A minibinder against a bacterial phospholipase

The target was a phospholipase from Alphaproteobacteria, possibly one domain of it: MPEKSALLHPSSVRERVELHGPVILPTSGIVKRLVIIFHGYGADGENLIDLGYAWQALLPETAFIAPNAPTPCEMGGGGWQWFSLEEKTTDLVQERLRSVKDMVSSYIKGQAEKYDVDLRDVALVGFSQGAMLAIHQSIYALRHCAGVVAFSGGFTTDENLEQKGFPKVLLCHGEADQVVPVDFSRQGYEDLKVLRAQPQLLTSPKSGHEISEEGFKTAGLFLKDLIQ

The starting design was a minibinder of 89 residues: SDEEDKELAESIKKMLKRMPKLNPKRRDFLLPMILWLIEIVVKDKEKKKKLLEIVMERLEEYKDDGKISEKQAERMIKKIKKRMKKVEQ

Folding the sequences together gives this model.
């Protein structure tokens, strides 16, 4: 259950989910854009909020939001998870992405409403399972978002789509990644091309399961170009 | 522009304030991010040099106060000094 408070309300009333985590507001106080950053398995928003501090200079009038996932990590350790990684077949990962789709899209829409920002001005960023989640959201829930940066993730087409206009997707991946093989991003790039989602792929030959300097820089410029 | 330079200075202050609270590996990632932002955002050589000096001075303070290890601080300061020489050219 993504929201405990749903047990205290009529089941048909509210679709907006609230999550907690660090937020960076623009120095001007004027919010015209959102960047929402989804952490990896067993981590939290604090692990990734530094991307927002760094990108803030490139992205004026932007709020950076790094929510903690609602579920404690099944492996313990004080972190959180968006979905389980027990038995990681392609089919099970797709099922789990589907199972959290509405909760996550409700959260994203709630944040856009909170800041009075159109969904077209919301970009999604994710690392590892958060990257898989971010791409899935942009394809199957929020096709009108500004774009997606996916670090060390992947994508596999789940259902045929006849929709028009998918957002741009930047996939960044270390070739030495032994947690999520780089082929996940390579296959994701090909699947997104078939969907005509305008993917870009950057692989970093000596990087493992991490955000490389090259990936950070490329993502910052990609995000800047999205919100001109 | 002056507005972009101001926003960068605020971002750098925030990142530097967080630096002692991060583990050493994340600190080592954060410094290259700061240096890159100074390079691409700030066009004026004197402003670049001044910002690099501010970063270096804060790292010296953290070293002296024991908030980051001497070894890590000296490695980071060495990187900044190399960048400052490049700016002067």
């Amino acid at each position: 259950m993504p929201e405990k408070s749903a047990l205290l309300h009529p089941s048909s009333v509210r679709e907006r989910v609230e999550l907690h985590g660090p937020v960076i507001l623009p120095t001007s106080g004027i919010v015209k854009r959102l960047v929402i950053i989804f952490h990896g398995y067993g981590a939290d928003g604090e692990n990734l909020i530094d991307l927002g501090y760094a990108w803030q200079a490139l992205l004026p009038e932007t709020a950076f939001i790094a929510p903690n996932a609602p579920t404690p990590c099944e492996m313990g350790g004080g972190g959180w998870q968006w979905f389980s990684l027990e038995e990681k077949t392609t089919d099970l990962v797709q099922e789990r992405l589907r199972s959290v789709k509405d909760m996550v899209s409700s959260y994203i829409k709630g944040q856009a409403e909170k800041y009075d920002v159109d969904l077209r001005d919301v970009a999604l960023v994710g690392f590892s399972q958060g990257a898989m989640l971010a791409i899935h959201q942009s394809i199957y829930a929020l096709r009108h978002c500004a774009g997606v940066v996916a670090f060390s993730g992947g994508f596999t087409t789940d259902e045929n789509l006849e929709q028009k206009g998918f957002p741009k997707v930047l996939l960044c991946h270390g070739e030495a990644d032994q947690v999520v093989p780089v082929d996940f991003s390579r296959q994701g790039y090909e699947d997104l091309k078939v969907l005509r989602a305008q993917p870009q792929l950057l692989t970093s030959p000596k990087s493992g399961h991490e955000i490389s300097e090259e990936g950070f820089k490329t993502a910052g410029l990609f995000l800047k170009d999205l919100i001109q | 522009s002056d507005e972009e330079d101001k926003e960068l200075a605020e971002s750098i202050k925030k990142m530097l304030k967080r630096m002692p609270k991060l583990n050493p590996k994340r600190r080592d990632f954060l410094l290259p991010m700061i240096l890159w932002l100074i390079e691409i955002v700030v066009k004026d050589k004197e402003k670049k040099k001044k910002l690099l000096e501010i970063v270096m001075e804060r790292l010296e303070e953290y070293k002296d106060d024991g908030k980051i290890s001497e070894k890590q601080a000296e490695r980071m300061i060495k990187k900044i000094k190399k960048r400052m020489k490049k700016v002067e050219q």

The site had two helical stretches. One ran from the target's acidic E46 and D50 to Y53, A54, A57 and L58, and the other held E213, F216, K217 and L221. Loops supplied T27 and E210 to S212. The binder met this surface with its first two helices.

All structures and binding outcomes here were computed, and none was measured. Each step made one or more swaps in the template, meaning the best design so far.

We begin with W36F. The binder's W36, in helix 2, lay against the target's L58, F216, K217 and L221. With this swap, predicted affinity worsened. Phenylalanine kept F216 and K217 but lost both leucines, so the larger ring was probably needed to span the two target helices.

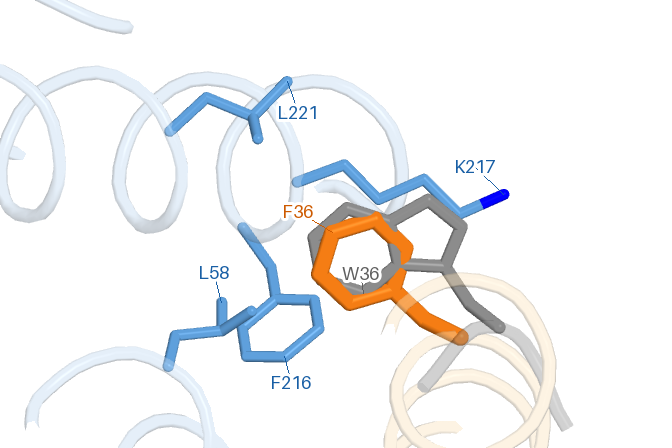
W36F beside the target's L58, F216, K217 and L221, with the old side chain gray, the new one orange and target residues blue. Each close-up shows one of several predicted models, with close polar atoms joined by dashes; the description keeps to bonds found in a majority of the models.

Next came M33K, one turn away, where methionine touched the target's A54 and F216. The variant was predicted to bind less strongly. Lysine reached the same residues, but the binder's F29 came off the target's I211 and F216. A charge in this oily patch may have unsettled the neighboring packing.

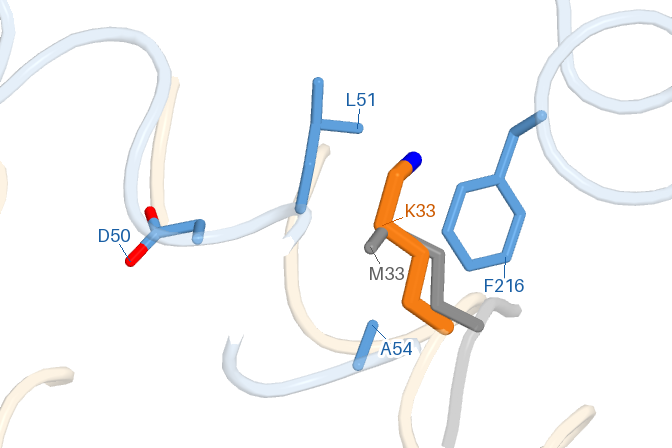
M33K with the target's D50, L51, A54 and F216.

V41L changed a helix 2 valine that only grazed the target's L58. By the model's reckoning, the variant was about as good a binder as the template. Leucine settled against both A57 and L58, but the extra contact brought no clear benefit, and the swap was not kept.

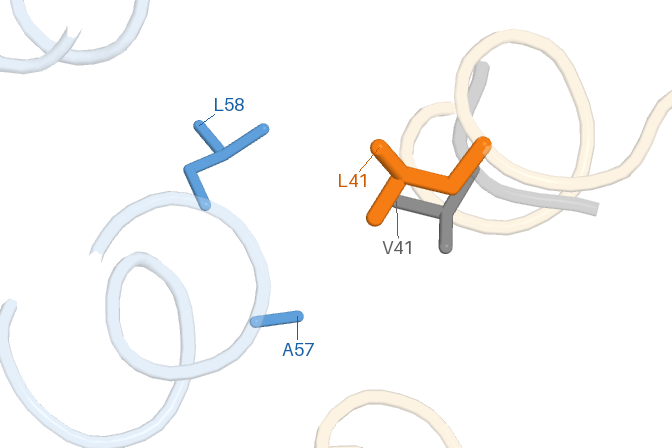
V41L with the target's A57 and L58.

The next step combined M15K, R18Y, R26M and L37N. The binder's M15 and L37 covered the target's Y53, A54 and L58 between them, while both arginines formed salt bridges to D50, and R18 also to E46. According to the structural model, binding decreased sharply, and the binder could not be placed reliably. Losing charge pairs and nonpolar packing together was the likely cause, though no single swap could be blamed.

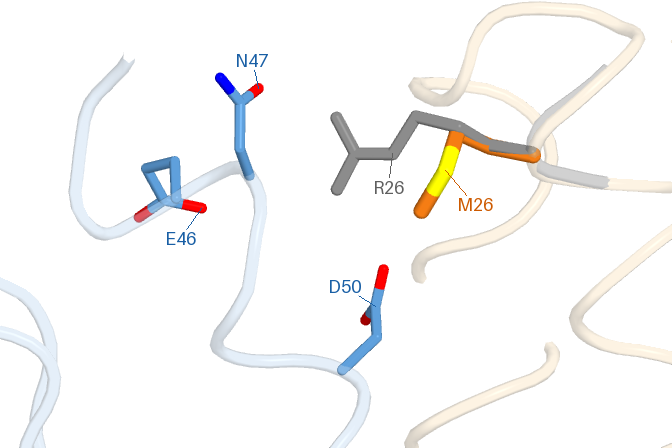
R26M, with the variant laid onto the earlier design's pose, near the target's E46, N47 and D50.

K14M, in helix 1, replaced a lysine resting on the target's Y53. Predicted affinity improved, and this became the template. Methionine stayed on Y53, plausibly covering the ring without bringing a charge along. Elsewhere, the binder's K25 gained a salt bridge to the target's E210.

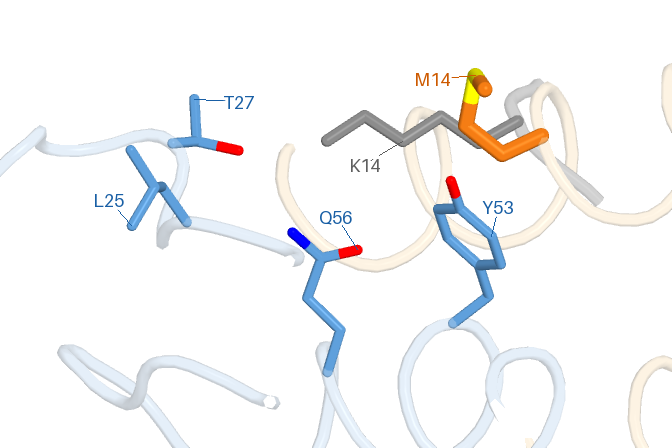
K14M with the target's L25, T27, Y53 and Q56.

Then came S11N, at a helix 1 serine hydrogen-bonded to the backbone of the target's Y53. This variant was expected to bind more weakly. Asparagine kept that bond and added one to Q56, but the binder's E7 loosened on T27, and R26 lost its salt bridge to D50. The larger side chain may have nudged the binder out of position.

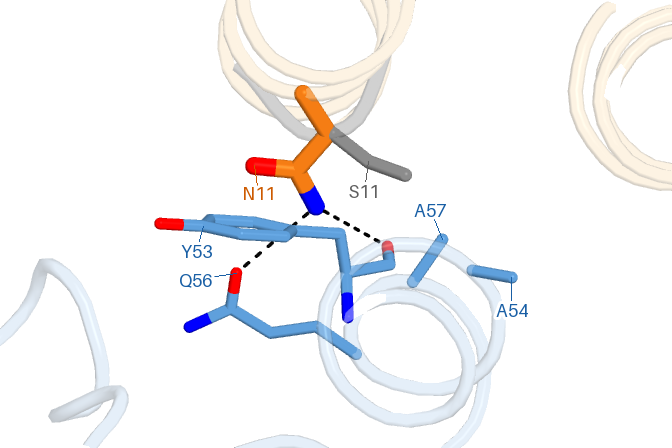
S11N with the target's Y53, A54, Q56 and A57.

L22E and I40V were made together. The binder's L22, in a loop, brushed the target's D50, and I40, in helix 2, leaned on L58. The model judged the variant a weaker binder than the template. Glutamate found no stable partner, valine hardly reached L58, and the salt bridge to E210 disappeared. Either an acid near D50 or the thinner packing could have been responsible.

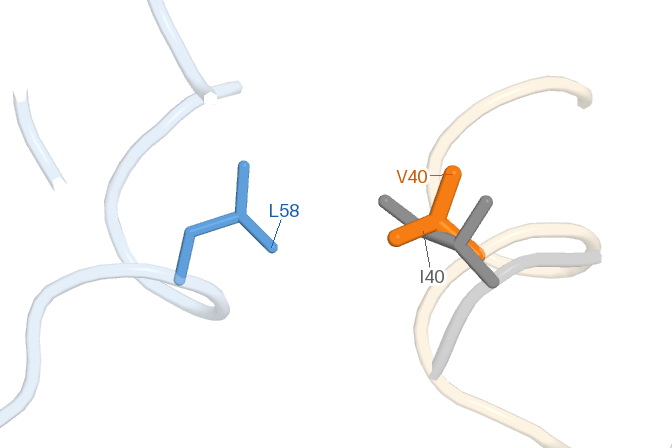
I40V with the target's L58.

E7I replaced a helix 1 glutamate that touched the target's T27 and hydrogen-bonded to its side chain and backbone. In the structural model, this increased binding, and it was carried forward. Isoleucine left T27 to lie against Q56 and A57, while the binder's S11 gained a hydrogen bond to Q56. Nonpolar packing here seemed worth more than polar bonds for which water could compete.

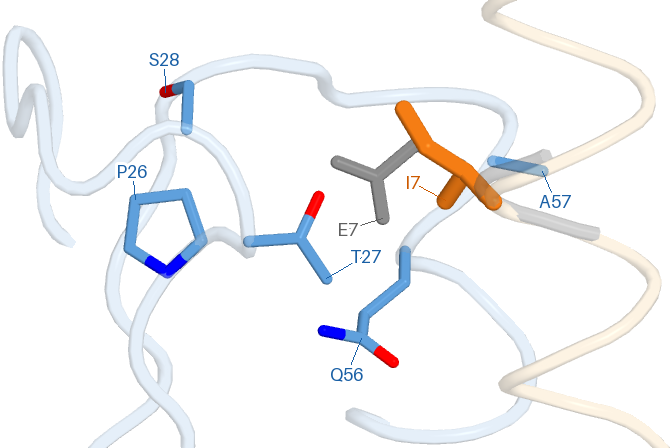
E7I with the target's P26, T27, S28, Q56 and A57.

L37Y changed the helix 2 leucine sitting on the target's A54 and L58. Predicted affinity fell steeply. Tyrosine touched A57 instead, and the binder's L8 and W36 lost their contacts with A57 and L221, respectively. The ring was probably too bulky for this space and pushed its neighbors away.

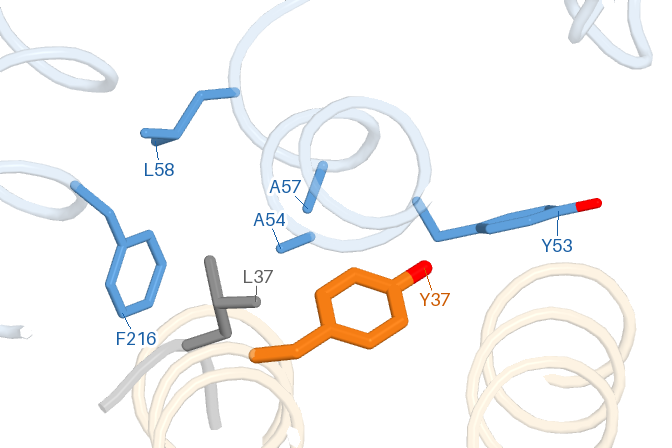
L37Y with the target's Y53, A54, A57, L58 and F216.

M15Y was paired with P32D. The binder's M15 rested on the target's Y53 and A54, and P32, in helix 2, on E213. The variant was predicted to bind less tightly. Tyrosine made no lasting contact, and aspartate put a negative charge beside E213. Both lost packing and repulsion were plausible causes, and this step could not separate them.

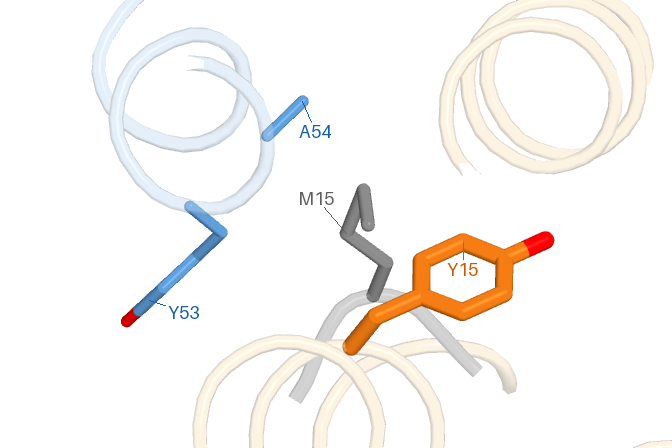
M15Y with the target's Y53 and A54.

Another step combined E4R, L8R, R26N and F29E. The binder's E4 skimmed the target's A57 and L8 sat against it, R26 engaged N47 and D50, and F29 covered I211, S212 and F216. By the model's estimate, this was a far weaker binder than the template, with no trustworthy placement on the target. Putting charges on nonpolar surfaces while removing a salt bridge probably cost too much, though the individual shares were unknown.

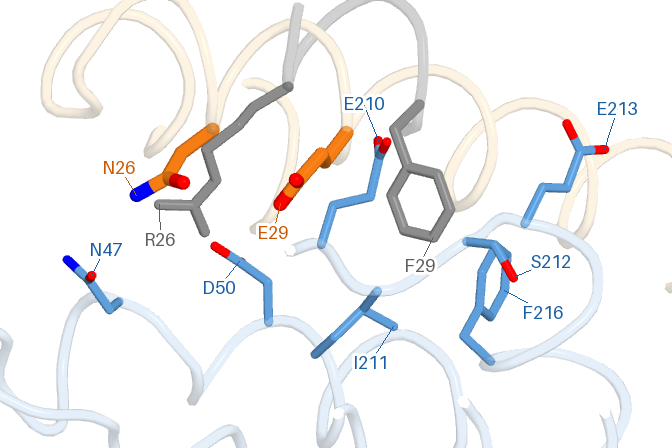
F29E and R26N with the target's N47, D50, E210, I211, S212, E213 and F216.

M14F returned to the binder's methionine on the target's Y53. The model indicated that binding decreased. Phenylalanine still lay on Y53, and the binder's I40 regained a contact with L58, so the contacts did not explain the loss. Perhaps a flexible chain fitted the tyrosine better than a rigid ring did.

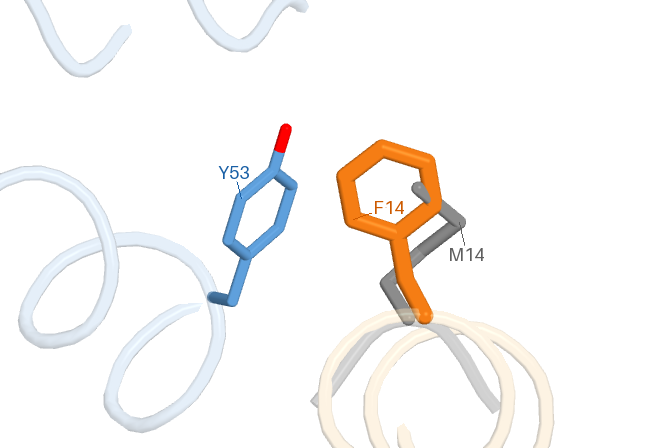
M14F with the target's Y53.

I7V and L8P altered neighbors in helix 1, where I7 touched the target's Q56 and A57, and L8 touched A57. Affinity was predicted to worsen. Valine kept both partners, proline scarcely reached A57, and the binder's L37 came off L58. Proline tends to disrupt helices, which made it a suspect, but the shorter valine could also have contributed.

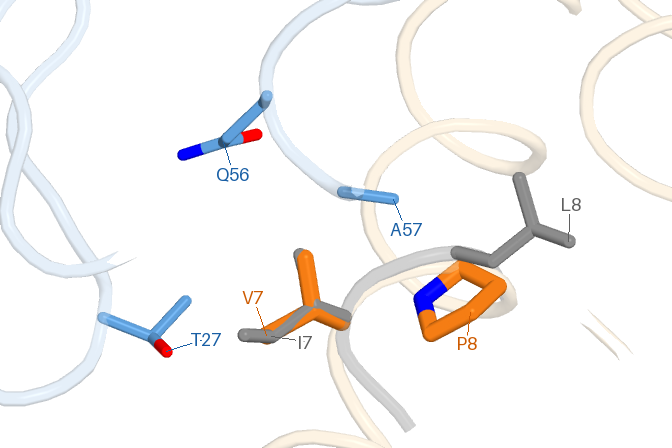
I7V and L8P with the target's T27, Q56 and A57.

R26G removed the helix 2 arginine that lay on the target's N47, hydrogen-bonded to its backbone and paired with D50. The variant was expected to bind less strongly. Glycine held on to nothing, suggesting that the long, positive side chain mattered at this polar, acidic end of the site.

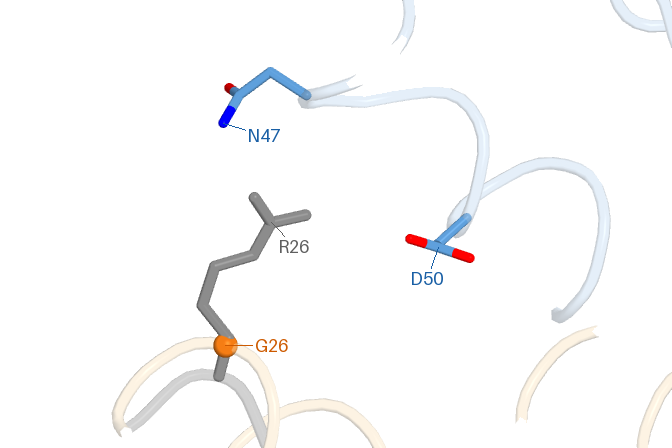
R26G with the target's N47 and D50.

S11F replaced the binder's serine, now hydrogen-bonded to the target's Q56 as well as the Y53 backbone. The model rated the variant far below the template as a binder and could not position it with confidence. Phenylalanine could make neither bond and was much larger. Together with the asparagine result, this pointed to a tight space suited to a small polar residue.

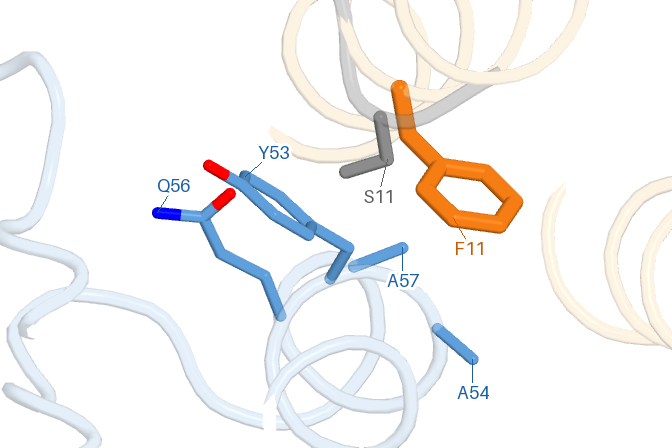
S11F with the target's Y53, A54, Q56 and A57.

P32V came with D64K. The binder's P32 touched the target's E213, while D64, in helix 3, had no regular contact. According to the model, the pair increased binding, and both entered the template. Valine stayed on E213, lysine remained clear of the target, and the binder's M33 regained contact with A54. Removing proline may have steadied helix 2, or the charge reversal may have helped from a distance, but neither was tested alone.

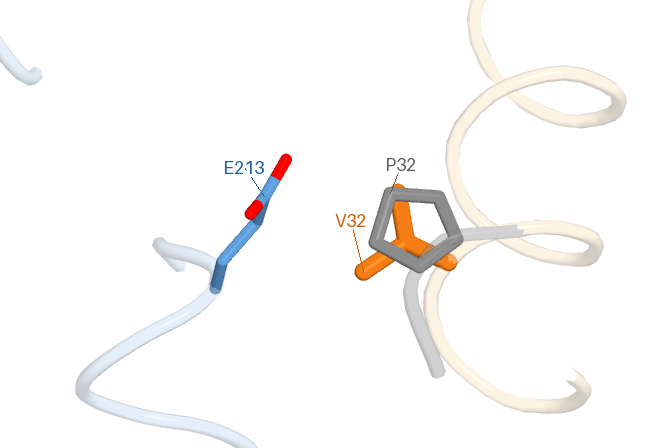
P32V with the target's E213.

Then L37G, V41I, L52Y and D65S were made together. The binder's L37 lay on the target's A54 and L58, V41 grazed A57 and L58, and L52 and D65, in helix 3, made no consistent contact. Predicted affinity improved, and all four were kept. Isoleucine packed against A57 and L58, while the other new residues stayed off the target. The binder's M33 gained contact with D50, and R26 lost its salt bridge there. Clearing position 37 may have let helix 2 settle differently, which would fit the poor result with tyrosine. Still, leucine at 41 had been neutral, and no single swap could take the credit.

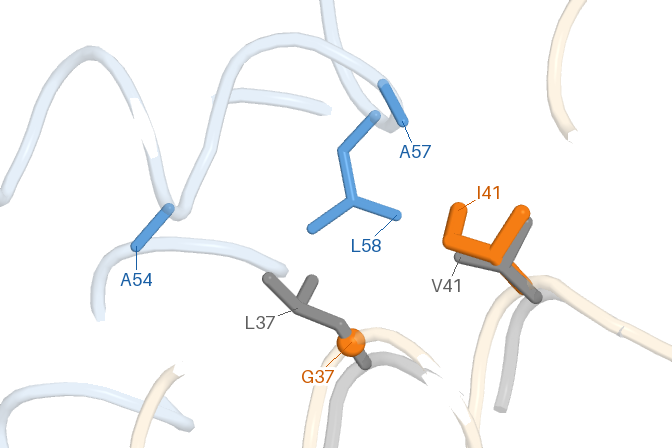
V41I and L37G with the target's A54, A57 and L58.

That step gave the best design overall, carrying E7I, K14M, P32V, L37G, V41I, L52Y, D64K and D65S. It had a confidently modelled interface and was predicted to bind far better than the start.

Its sequence was: SDEEDKILAESIKMMLKRMPKLNPKRRDFLLVMILWGIEIIVKDKEKKKKLYEIVMERLEEYKKSGKISEKQAERMIKKIKKRMKKVEQ

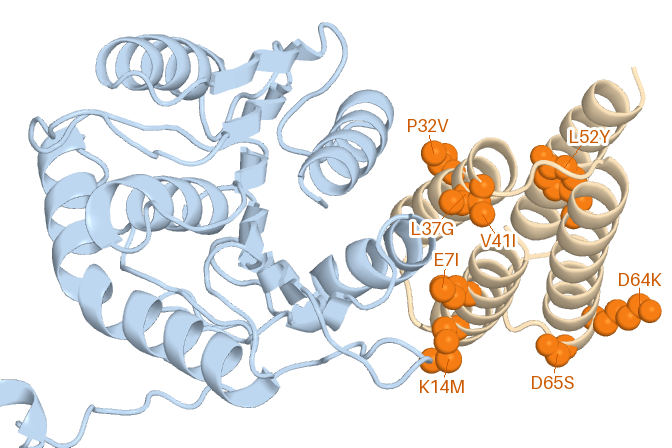
The final complex, with the target pale blue, the binder pale orange and side chains that differ from the start as orange spheres.

So what did this target want from a binder? Along helix 1, the predictions favored isoleucine at 7 against the target's Q56 and A57, a small hydrogen-bonding serine at 11, and methionine at 14 on Y53. Along helix 2, they favored uncharged methionine at 33 and tryptophan at 36, reaching across the target's L58, F216 and L221, with arginine at 26 beside N47.

The best design also retained nonpolar L8, M15 and F29, paired R18 with the target's E46 and D50, and paired K25 with E210, though none of these positions was tested alone. Valine at 32, glycine at 37 and isoleucine at 41 were favored only in combinations.

The predictions argued against enlarging the binder's residue 11, placing phenylalanine at 14 or tyrosine at 37, shrinking 26 or 36, and charging 33. Less certainly, they discouraged proline in helix 1 and acids facing the target's D50 or E213. Overall, they favored closely fitted nonpolar side chains across the middle of the site and positive charges at its acidic edges.